# Reading a Binding Interface, One Mutation at a Time

The target is a glutaredoxin family protein from Nitrospinota, and the binder is an antibody Fv whose heavy (HC) and light (LC) chains are each numbered sequentially.

Target sequence: MPITLEILTKKDCCLCDDAKIIIDRVLQDYDARLIITDIESDNDLFEQYKEKIPVLKINEAEHFVFKVHEITLRKKLDKILRQEK

Starting binder, the first baseline: VH: EVQLQESGPSLVKPSQTLSLTCSVTGDASSIKKLSWIRKFPGNKLEYMGYIFKNGSASYHPSLKSRISITRDTSKNQHYLQLSSVTTEDTATYYCANGDFDYWGEGTLVTVSA VL: DIVLTQSPATLSVTPGDSVSLSCRASQSVFKLLHWYQQKSHESPRLLIKYAKNRVSGIPSRFSGSGSGTDFTLSINSVETEDFGMYFCQQSLFSPTTFGGGTKLEIK

The two are predicted to dock like this:
Amino acid sequence: MPITLEILTKKDCCLCDDAKIIIDRVLQDYDARLIITDIESDNDLFEQYKEKIPVLKINEAEHFVFKVHEITLRKKLDKILRQEK
Amino acid sequence: EVQLQESGPSLVKPSQTLSLTCSVTGDASSIKKLSWIRKFPGNKLEYMGYIFKNGSASYHPSLKSRISITRDTSKNQHYLQLSSVTTEDTATYYCANGDFDYWGEGTLVTVSA
Amino acid sequence: DIVLTQSPATLSVTPGDSVSLSCRASQSVFKLLHWYQQKSHESPRLLIKYAKNRVSGIPSRFSGSGSGTDFTLSINSVETEDFGMYFCQQSLFSPTTFGGGTKLEIK
Repeated sequence: MPITLEILTKKDCCLCDDAKIIIDRVLQDYDARLIITDIESDNDLFEQYKEKIPVLKINEAEHFVFKVHEITLRKKLDKILRQEK
Repeated sequence: EVQLQESGPSLVKPSQTLSLTCSVTGDASSIKKLSWIRKFPGNKLEYMGYIFKNGSASYHPSLKSRISITRDTSKNQHYLQLSSVTTEDTATYYCANGDFDYWGEGTLVTVSA
Repeated sequence: DIVLTQSPATLSVTPGDSVSLSCRASQSVFKLLHWYQQKSHESPRLLIKYAKNRVSGIPSRFSGSGSGTDFTLSINSVETEDFGMYFCQQSLFSPTTFGGGTKLEIK
């Protein structure tokens, strides 16, 4: 099963930019797909997440809020890949 | 430290299959993703595709019907095959790691009758 | 595919000049834009990652700036070893794409 990462983000968000850089770096080592979701594209998403970004989901579950920690992200992906064996 | 080196024929005839090898030396285990890139005459770079250590490969959509990227972990070698070549496939071919901070020296392949 | 448009196509300068090279993306790539140098008969060399982060060993005369769609590579006081091709590359969208390049040449 391919791993799907989804980052909920908006324009002019320094924490979101930092998270994207970390995700890009990790994706050079892990076979996973990234979906970028702009919360400003949907009023319900904006109201739900405007005080809670960035959010990184892994396979539809929220795993990080505000900051993505690279070592922790790698460990979470390693665990998923072990369980697929 | 990692070193990458491309090898294969420098001349291929139209309609044949271009086959190249990327040999990895040094700390080969640090290469999780190996990419193939080509540079056309006129200095245009094209990303061709990649392969992960687990064997999963992905290809540029324009090449998908003609390209195969594979590897042999016991030899630390990665392979590119491009079928049905034309003169438009003449280029310098590079392998690189996922971060593009290690590149091979490149090998010029000319497709000519 | 994301198109990266580099300008100018050619810059002719004298050593000691300062220059700026432009890369424009067809849609926002945020800060996932990287710069490479390629001298004649050499492989590409990564200079700048993530718009502004110099790679270890790259001289401080190289700097990057920008985000979104507009990016700049600056070379303060060009040295003779700096002549060659410069490429930008985006890593956000698949497939990853490169710009058409800017040739930096001696006047």

Every structure and every binding effect described here is computed, not measured in a laboratory.

## 1. HC G98D

Q: If the mutation HC G98D is made, does the binder hold onto the target more firmly?

A: No, it is predicted to hold far less firmly, so the baseline stays. HC G98 sits in CDR-H3, the heavy chain's third binding loop, where it only grazes the target's Q28. The model cannot place D98 with confidence. Glycine has no side chain, so a likely reason is that this tight spot has little tolerance for one, here a charged one.

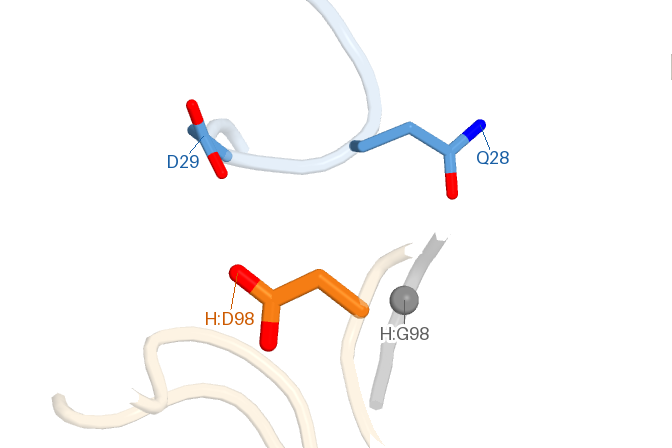
HC G98D in close-up with target residues Q28 and D29; the old side chain is gray, the new one orange and the target's residues blue. Throughout, dashed lines are the polar contacts of just the one model drawn; only those that persist from model to model count as bonds in the text.

## 2. LC L32S

Q: True or false: the LC L32S mutant binds the target less tightly than the baseline does.

A: True; it is predicted to bind less tightly, and the baseline is kept. In CDR-L1, LC L32 packs against the target's K20 and D24. S32 swaps that packing for an H-bond to D24. Around it, LC Y50 loses its own H-bond to D24 and HC D99 loses its packing on Q28, while LC L92 gains contact with D24 and L34. The small, polar serine probably gives up more greasy surface than its new bond repays.

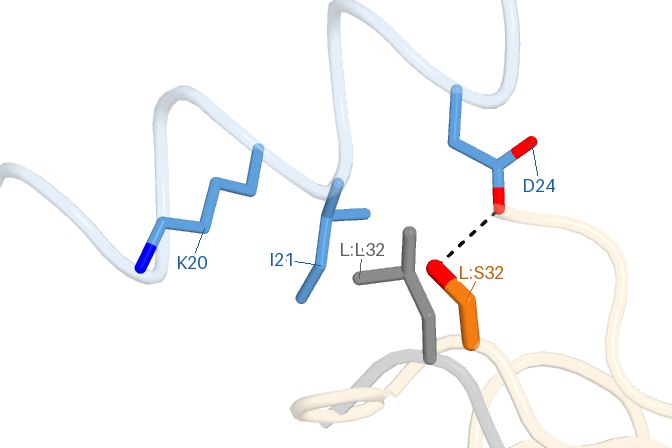
LC L32S in close-up, with target residues K20, I21 and D24.

## 3. HC G98S with LC Y50E

Q: Should the pair HC G98S and LC Y50E go into the affinity-maturation round?

A: No; together they seem to undermine binding badly, by prediction, and the baseline is unchanged. HC G98 barely meets Q28. LC Y50, in CDR-L2, does much more: it packs on the target's I21 and D24, and H-bonds to D24 and to the backbone of R25. Neither replacement settles into a trustworthy position. A negative glutamate facing the negative D24 is a plausible problem, but the pair cannot show how much each mutation costs.

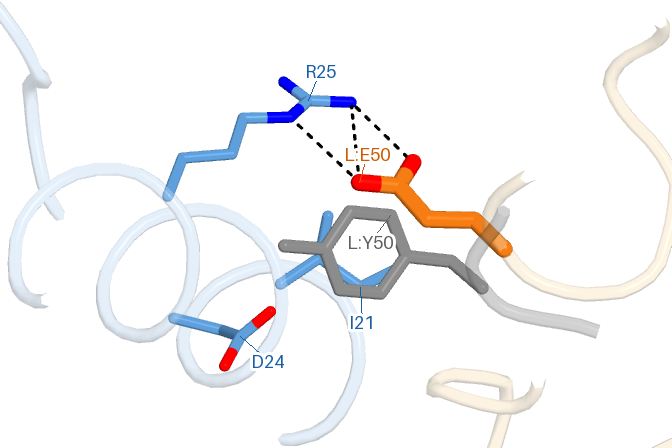
LC Y50E in close-up, with target residues I21, D24 and R25.

## 4. HC F52L

Q: Would the HC F52L mutant hurt the binder's grip on the target?

A: Yes, it is predicted to weaken binding greatly, so the baseline stands. HC F52, in CDR-H2, lies across the target's D29, Y30 and D31. L52 still packs on D29 and Y30 but no longer on D31. Nearby, HC S56 loses its H-bond to D31, HC D99 loses Q28, and HC K32 ends up near R74, another positive charge. Leucine is greasy too, but it lacks the broad aromatic ring, which probably matters here.

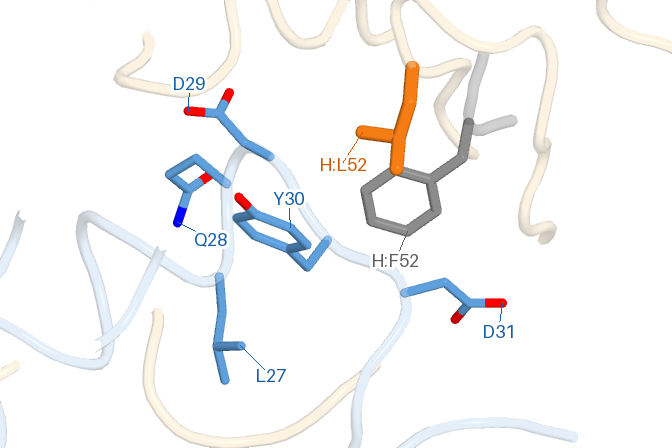
HC F52L in close-up, with target residues L27, Q28, D29, Y30 and D31.

## 5. HC S58G with LC N53E

Q: Would you expect HC S58G and LC N53E, made together, to loosen this binder's hold on the target?

A: No, the pair is predicted to tighten it, and both mutations are carried into a new baseline. The contacts give little clue why. HC 58, in CDR-H2, has no steady contact with the target before or after. LC 53, in CDR-L2, goes from none to a light touch on the target's I21, while LC L32 gives up its packing on K20. With both changes made at once, neither can claim the credit.

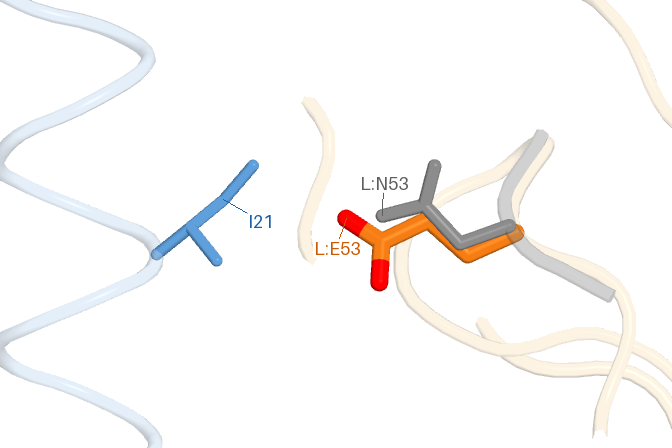
LC N53E in close-up, with target residue I21.

## 6. LC F30Y

Q: Comment on whether LC F30Y favours or disfavours binding to the target.

A: It does neither; predicted binding is about the same, and the baseline does not change. In CDR-L1, F30 packs on the target's K20 and I36, and Y30 does likewise. Elsewhere HC S56 gains packing on D31, while LC Y50 loses its H-bond to the backbone of R25. Tyrosine is phenylalanine plus a hydroxyl, so similar contacts and a similar result make sense.

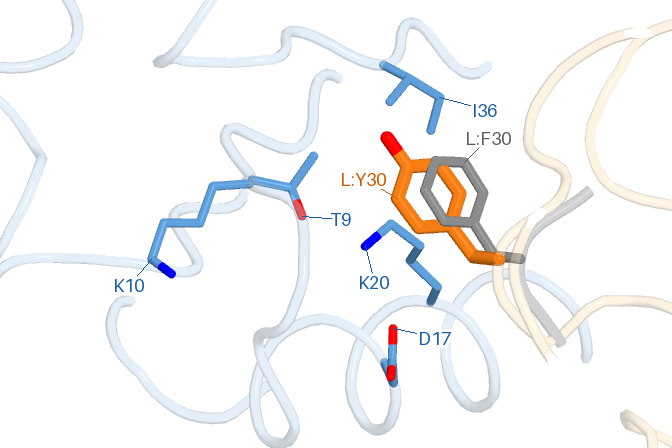
LC F30Y in close-up, with target residues T9, K10, D17, K20 and I36.

## 7. LC L32I with LC Y50N

Q: With LC L32I and LC Y50N both in place, would the binder hold onto the target more firmly?

A: No, about as firmly as before, by prediction, so the baseline remains. I32 keeps L32's packing on the target's I21 and D24 and adds K20. N50 keeps only I21, losing Y50's packing on D24 and its H-bonds to D24 and the R25 backbone. LC F93 picks up I36. Gains at one site may offset losses at the other, but the pair cannot settle that.

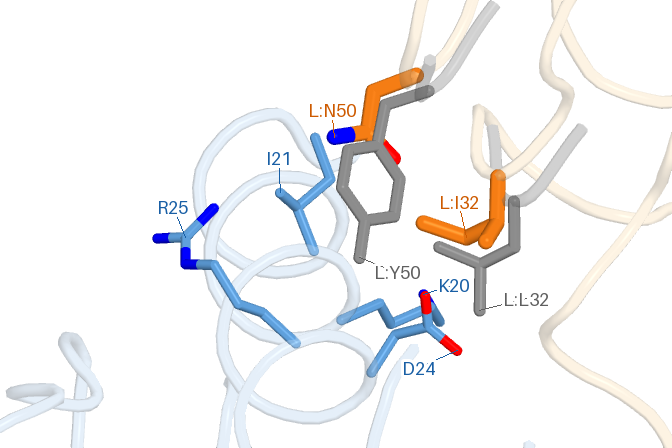
LC L32I and LC Y50N in close-up, with target residues K20, I21, D24 and R25.

## 8. HC G98H

Q: True or false: the HC G98H mutant binds the target less tightly than the baseline does.

A: True; it is predicted to bind far less tightly, and the baseline is retained. The contacts alone would suggest otherwise: H98 packs on the target's Q28, which G98 only brushes, and LC L32 regains K20. As with G98D, the likelier trouble is having any sizeable side chain at this position, whatever it manages to touch.

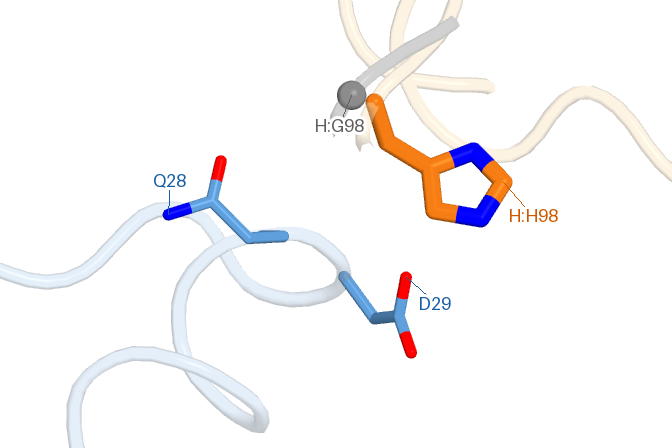
HC G98H in close-up, with target residues Q28 and D29.

## 9. LC F30R with LC Y50G

Q: Should LC F30R and LC Y50G go into the affinity-maturation round together?

A: No; the pair seems to undermine binding severely, by prediction, and the baseline holds. F30's packing on the target's K20 and I36 and Y50's contacts with I21, D24 and R25 all give way to positions the model cannot fix confidently. Glycine has no side chain to replace what tyrosine does, and arginine brings positive charge towards the positive K20. Either could contribute; the pair does not separate them.

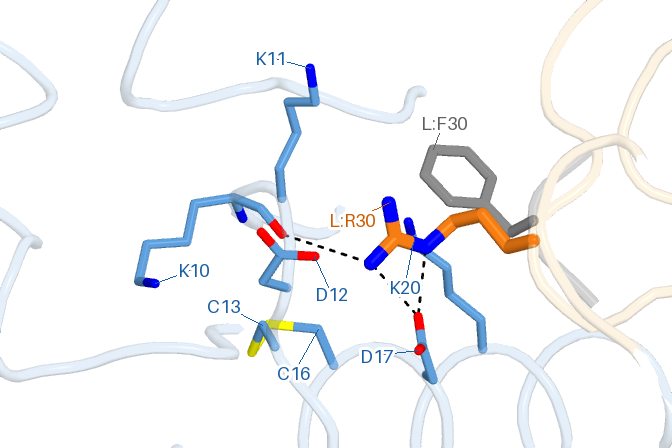
LC F30R in close-up, with target residues K10, K11, D12, C13, C16, D17 and K20.

## 10. HC I31V

Q: Would the HC I31V mutant hurt the binder's grip on the target?

A: No, binding is predicted to hold steady, and the baseline is unaltered. HC 31 belongs to CDR-H1, yet neither isoleucine nor valine makes steady contact with the target. The two are close relatives, both greasy and branched, with valine slightly smaller. A mild swap away from the contact surface would be expected to change little.

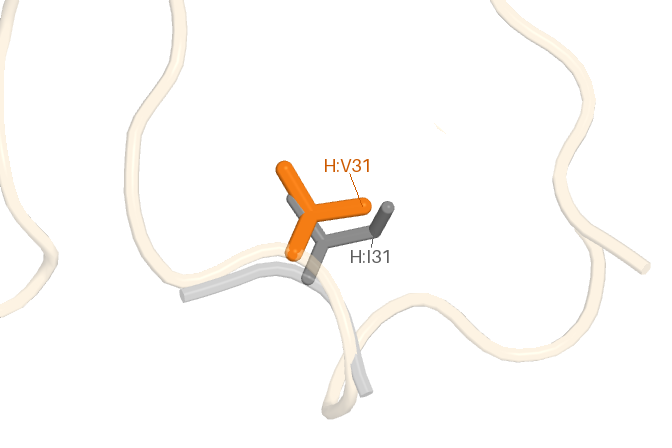
HC I31V in close-up, with no target residue near enough to be drawn.

## 11. HC F52H

Q: Would you expect HC F52H to loosen this binder's hold on the target?

A: Yes, it is predicted to loosen it greatly, so the baseline stays. F52 packs on the target's D29, Y30 and D31, while H52 has no reliable placement. Histidine has a ring, but a smaller and more polar one. Taken with F52L, this suggests that the position needs a side chain both large and greasy: leucine lacks the ring, histidine the greasiness.

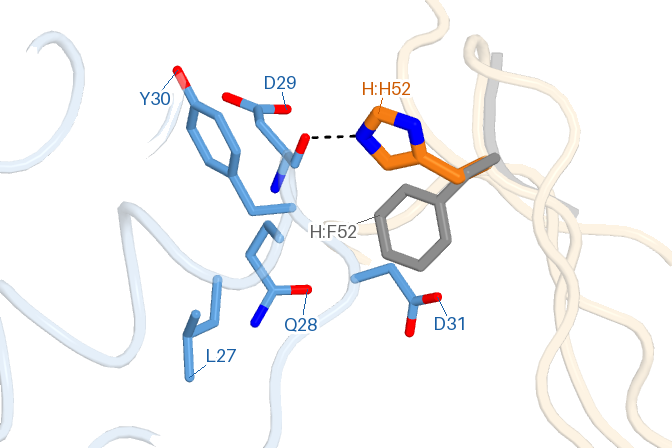
HC F52H in close-up, with target residues L27, Q28, D29, Y30 and D31.

## 12. LC S91L

Q: Comment on whether LC S91L favours or disfavours binding to the target.

A: It disfavours binding, by prediction, and the baseline is kept. In CDR-L3, S91 H-bonds to the target's D24; L91 merely grazes it. HC S56 gains D31 and LC L32 gains K20, but LC F30 loses I36 and LC Y50 loses its H-bond to the R25 backbone. Leucine's side chain cannot H-bond, so it probably leaves the charged D24 less well satisfied.

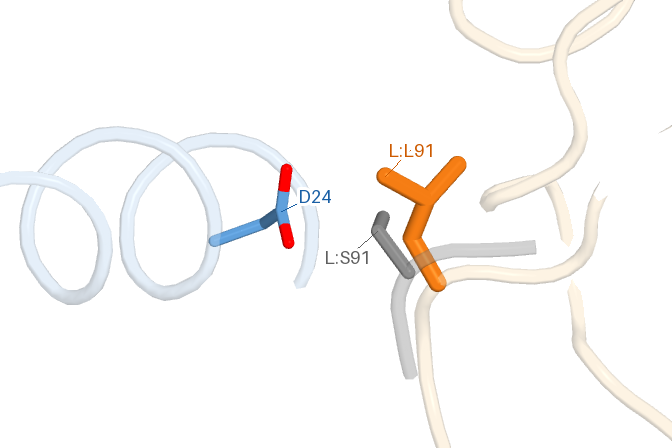
LC S91L in close-up, with target residue D24.

## 13. HC D99E

Q: If HC D99E is made, does the binder hold onto the target more firmly?

A: No, about as firmly as before, by prediction, and the baseline carries on. HC D99, in CDR-H3, just reaches the target's Q28. The longer E99 packs on it properly, and HC Y50, HC S56 and LC L32 gain packing too, the first two on D31 and the last on K20. But E99 also brings its negative charge near the negative D29, which may cancel the benefit.

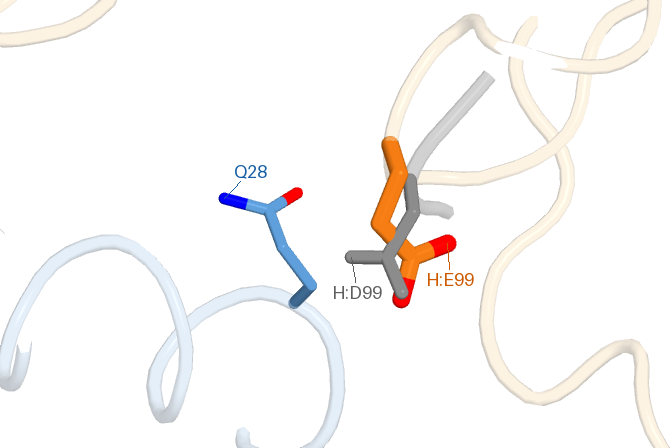
HC D99E in close-up, with target residue Q28.

## 14. HC D99G

Q: True or false: the HC D99G mutant binds the target less tightly than the baseline does.

A: False; it is predicted to bind more tightly, and HC D99G joins the baseline. G99 still only skims the target's Q28, as D99 did, but LC Y50 now H-bonds to Q28. Removing a negative charge close to an acidic stretch of the target may help, which also fits the lack of gain from E99, where the charge remained.

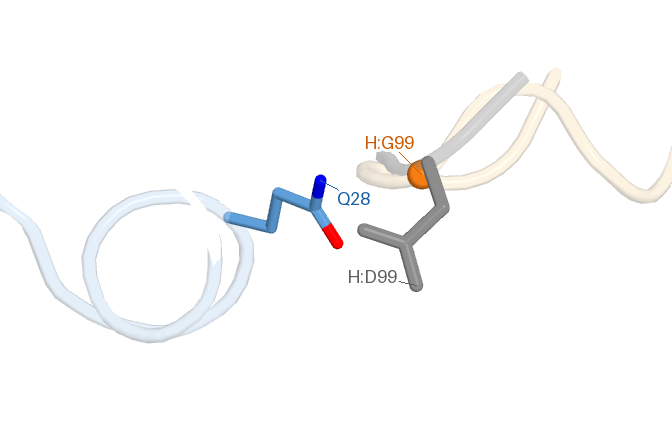
HC D99G in close-up, with target residue Q28.

## 15. LC Y50L

Q: Should LC Y50L go into the affinity-maturation round?

A: No; it seems to undermine binding heavily, by prediction, and the baseline is untouched. Y50 now packs on the target's I21 and D24 and H-bonds to D24, Q28 and the R25 backbone. L50 keeps only a faint touch on I21. Gains elsewhere, including a salt bridge from HC K32 to D29, do not make up for it. Leucine has neither ring nor hydroxyl, so it can replace little of tyrosine's work.

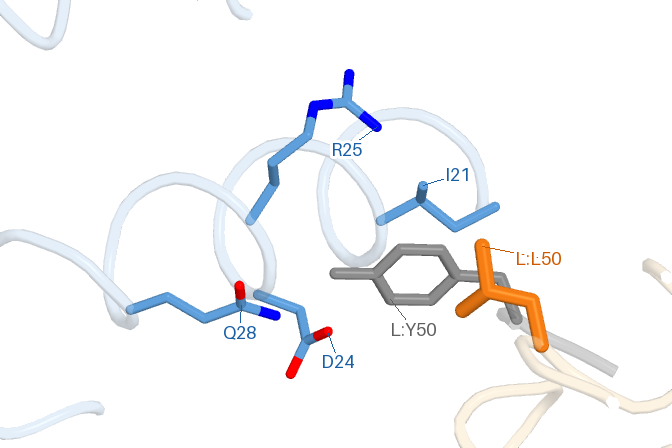
LC Y50L in close-up, with target residues I21, D24, R25 and Q28.

## 16. LC Y50F

Q: Would the LC Y50F mutant hurt the binder's grip on the target?

A: Yes, it is predicted to weaken binding greatly, so the baseline stays. This mutation removes only the hydroxyl. F50 still packs on the target's I21 and D24, but the H-bonds to D24, Q28 and the R25 backbone are gone. The polar group therefore seems to matter as well as the ring, although N50, tested alongside L32I, held steady without the bonds to D24 and R25.

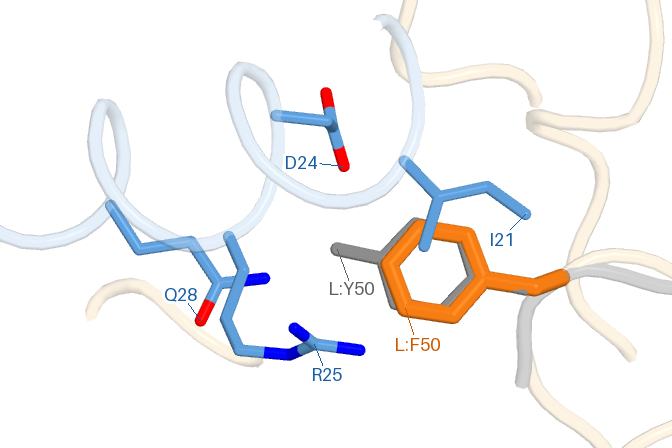
LC Y50F in close-up, with target residues I21, D24, R25 and Q28.

## 17. LC F30A

Q: Would you expect LC F30A to loosen this binder's hold on the target?

A: No, it is predicted to tighten it, and LC F30A enters the baseline. F30 packs on the target's K20 and I36, whereas A30 only skims D17 and K20. Its neighbours take up the slack: LC K31 packs on I21, and LC L32 and LC L92 both pack on K20. The small alanine may leave them room to do so.

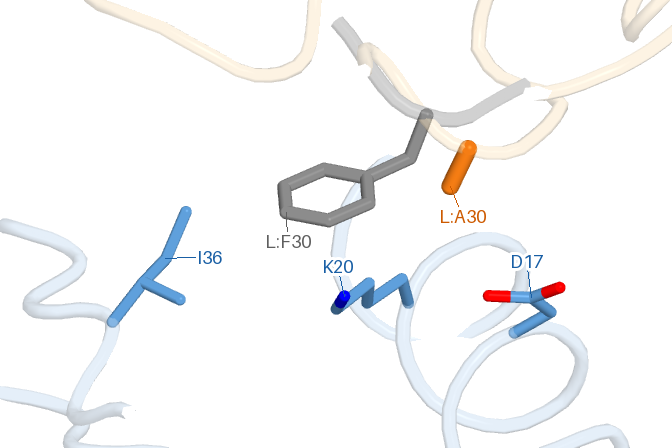
LC F30A in close-up, with target residues D17, K20 and I36.

## The best design

The last baseline is the overall best. It carries HC S58G, HC D99G, LC N53E and LC F30A, and is predicted to bind far better than the starting design, with a confidently modelled interface.

Final binder: VH: EVQLQESGPSLVKPSQTLSLTCSVTGDASSIKKLSWIRKFPGNKLEYMGYIFKNGSAGYHPSLKSRISITRDTSKNQHYLQLSSVTTEDTATYYCANGGFDYWGEGTLVTVSA VL: DIVLTQSPATLSVTPGDSVSLSCRASQSVAKLLHWYQQKSHESPRLLIKYAKERVSGIPSRFSGSGSGTDFTLSINSVETEDFGMYFCQQSLFSPTTFGGGTKLEIK

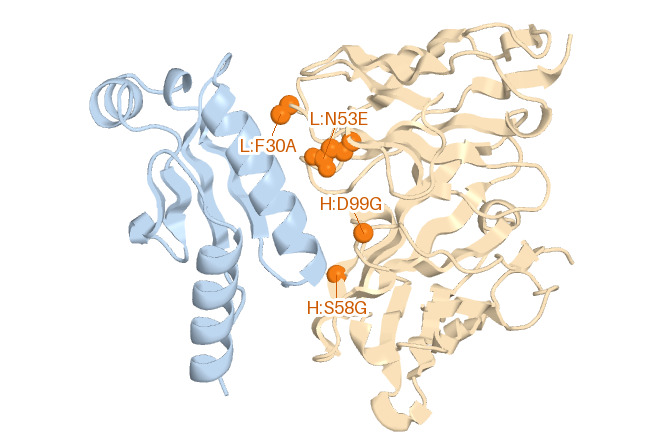
The whole final complex, with the target pale blue, the binder pale orange and the side chains that differ from the start shown as orange spheres.

## What this target wants from a binder

The predictions favor two anchors. HC 52 wants phenylalanine, large and greasy, over the target's D29, Y30 and D31; leucine and histidine both fall far short. LC 50 wants tyrosine, which pairs a ring against I21 and D24 with a hydroxyl for H-bonds. Phenylalanine and leucine fail there on their own, and glutamate and glycine fail in pairs; asparagine held steady, but only beside L32I.

Around D24, the predictions favor a small polar serine at LC 91 and a greasy residue at LC 32, where serine does worse and isoleucine, tested with Y50N, is tolerated. LC 30 needs no aromatic ring: tyrosine changes nothing and alanine helps. Arginine there is doubtful, having been tried only beside Y50G.

In CDR-H3, keep glycine at HC 98, since aspartate and histidine each cost a great deal, and serine failed in a pair. At HC 99, avoid negative charge near the acidic D29; glycine is preferred. HC S58G and LC N53E are worth keeping together, though which one helps is unknown. HC K32, HC K33, HC S56 and LC L92 also touch the target in the final model, but none was mutated, so their importance remains untested.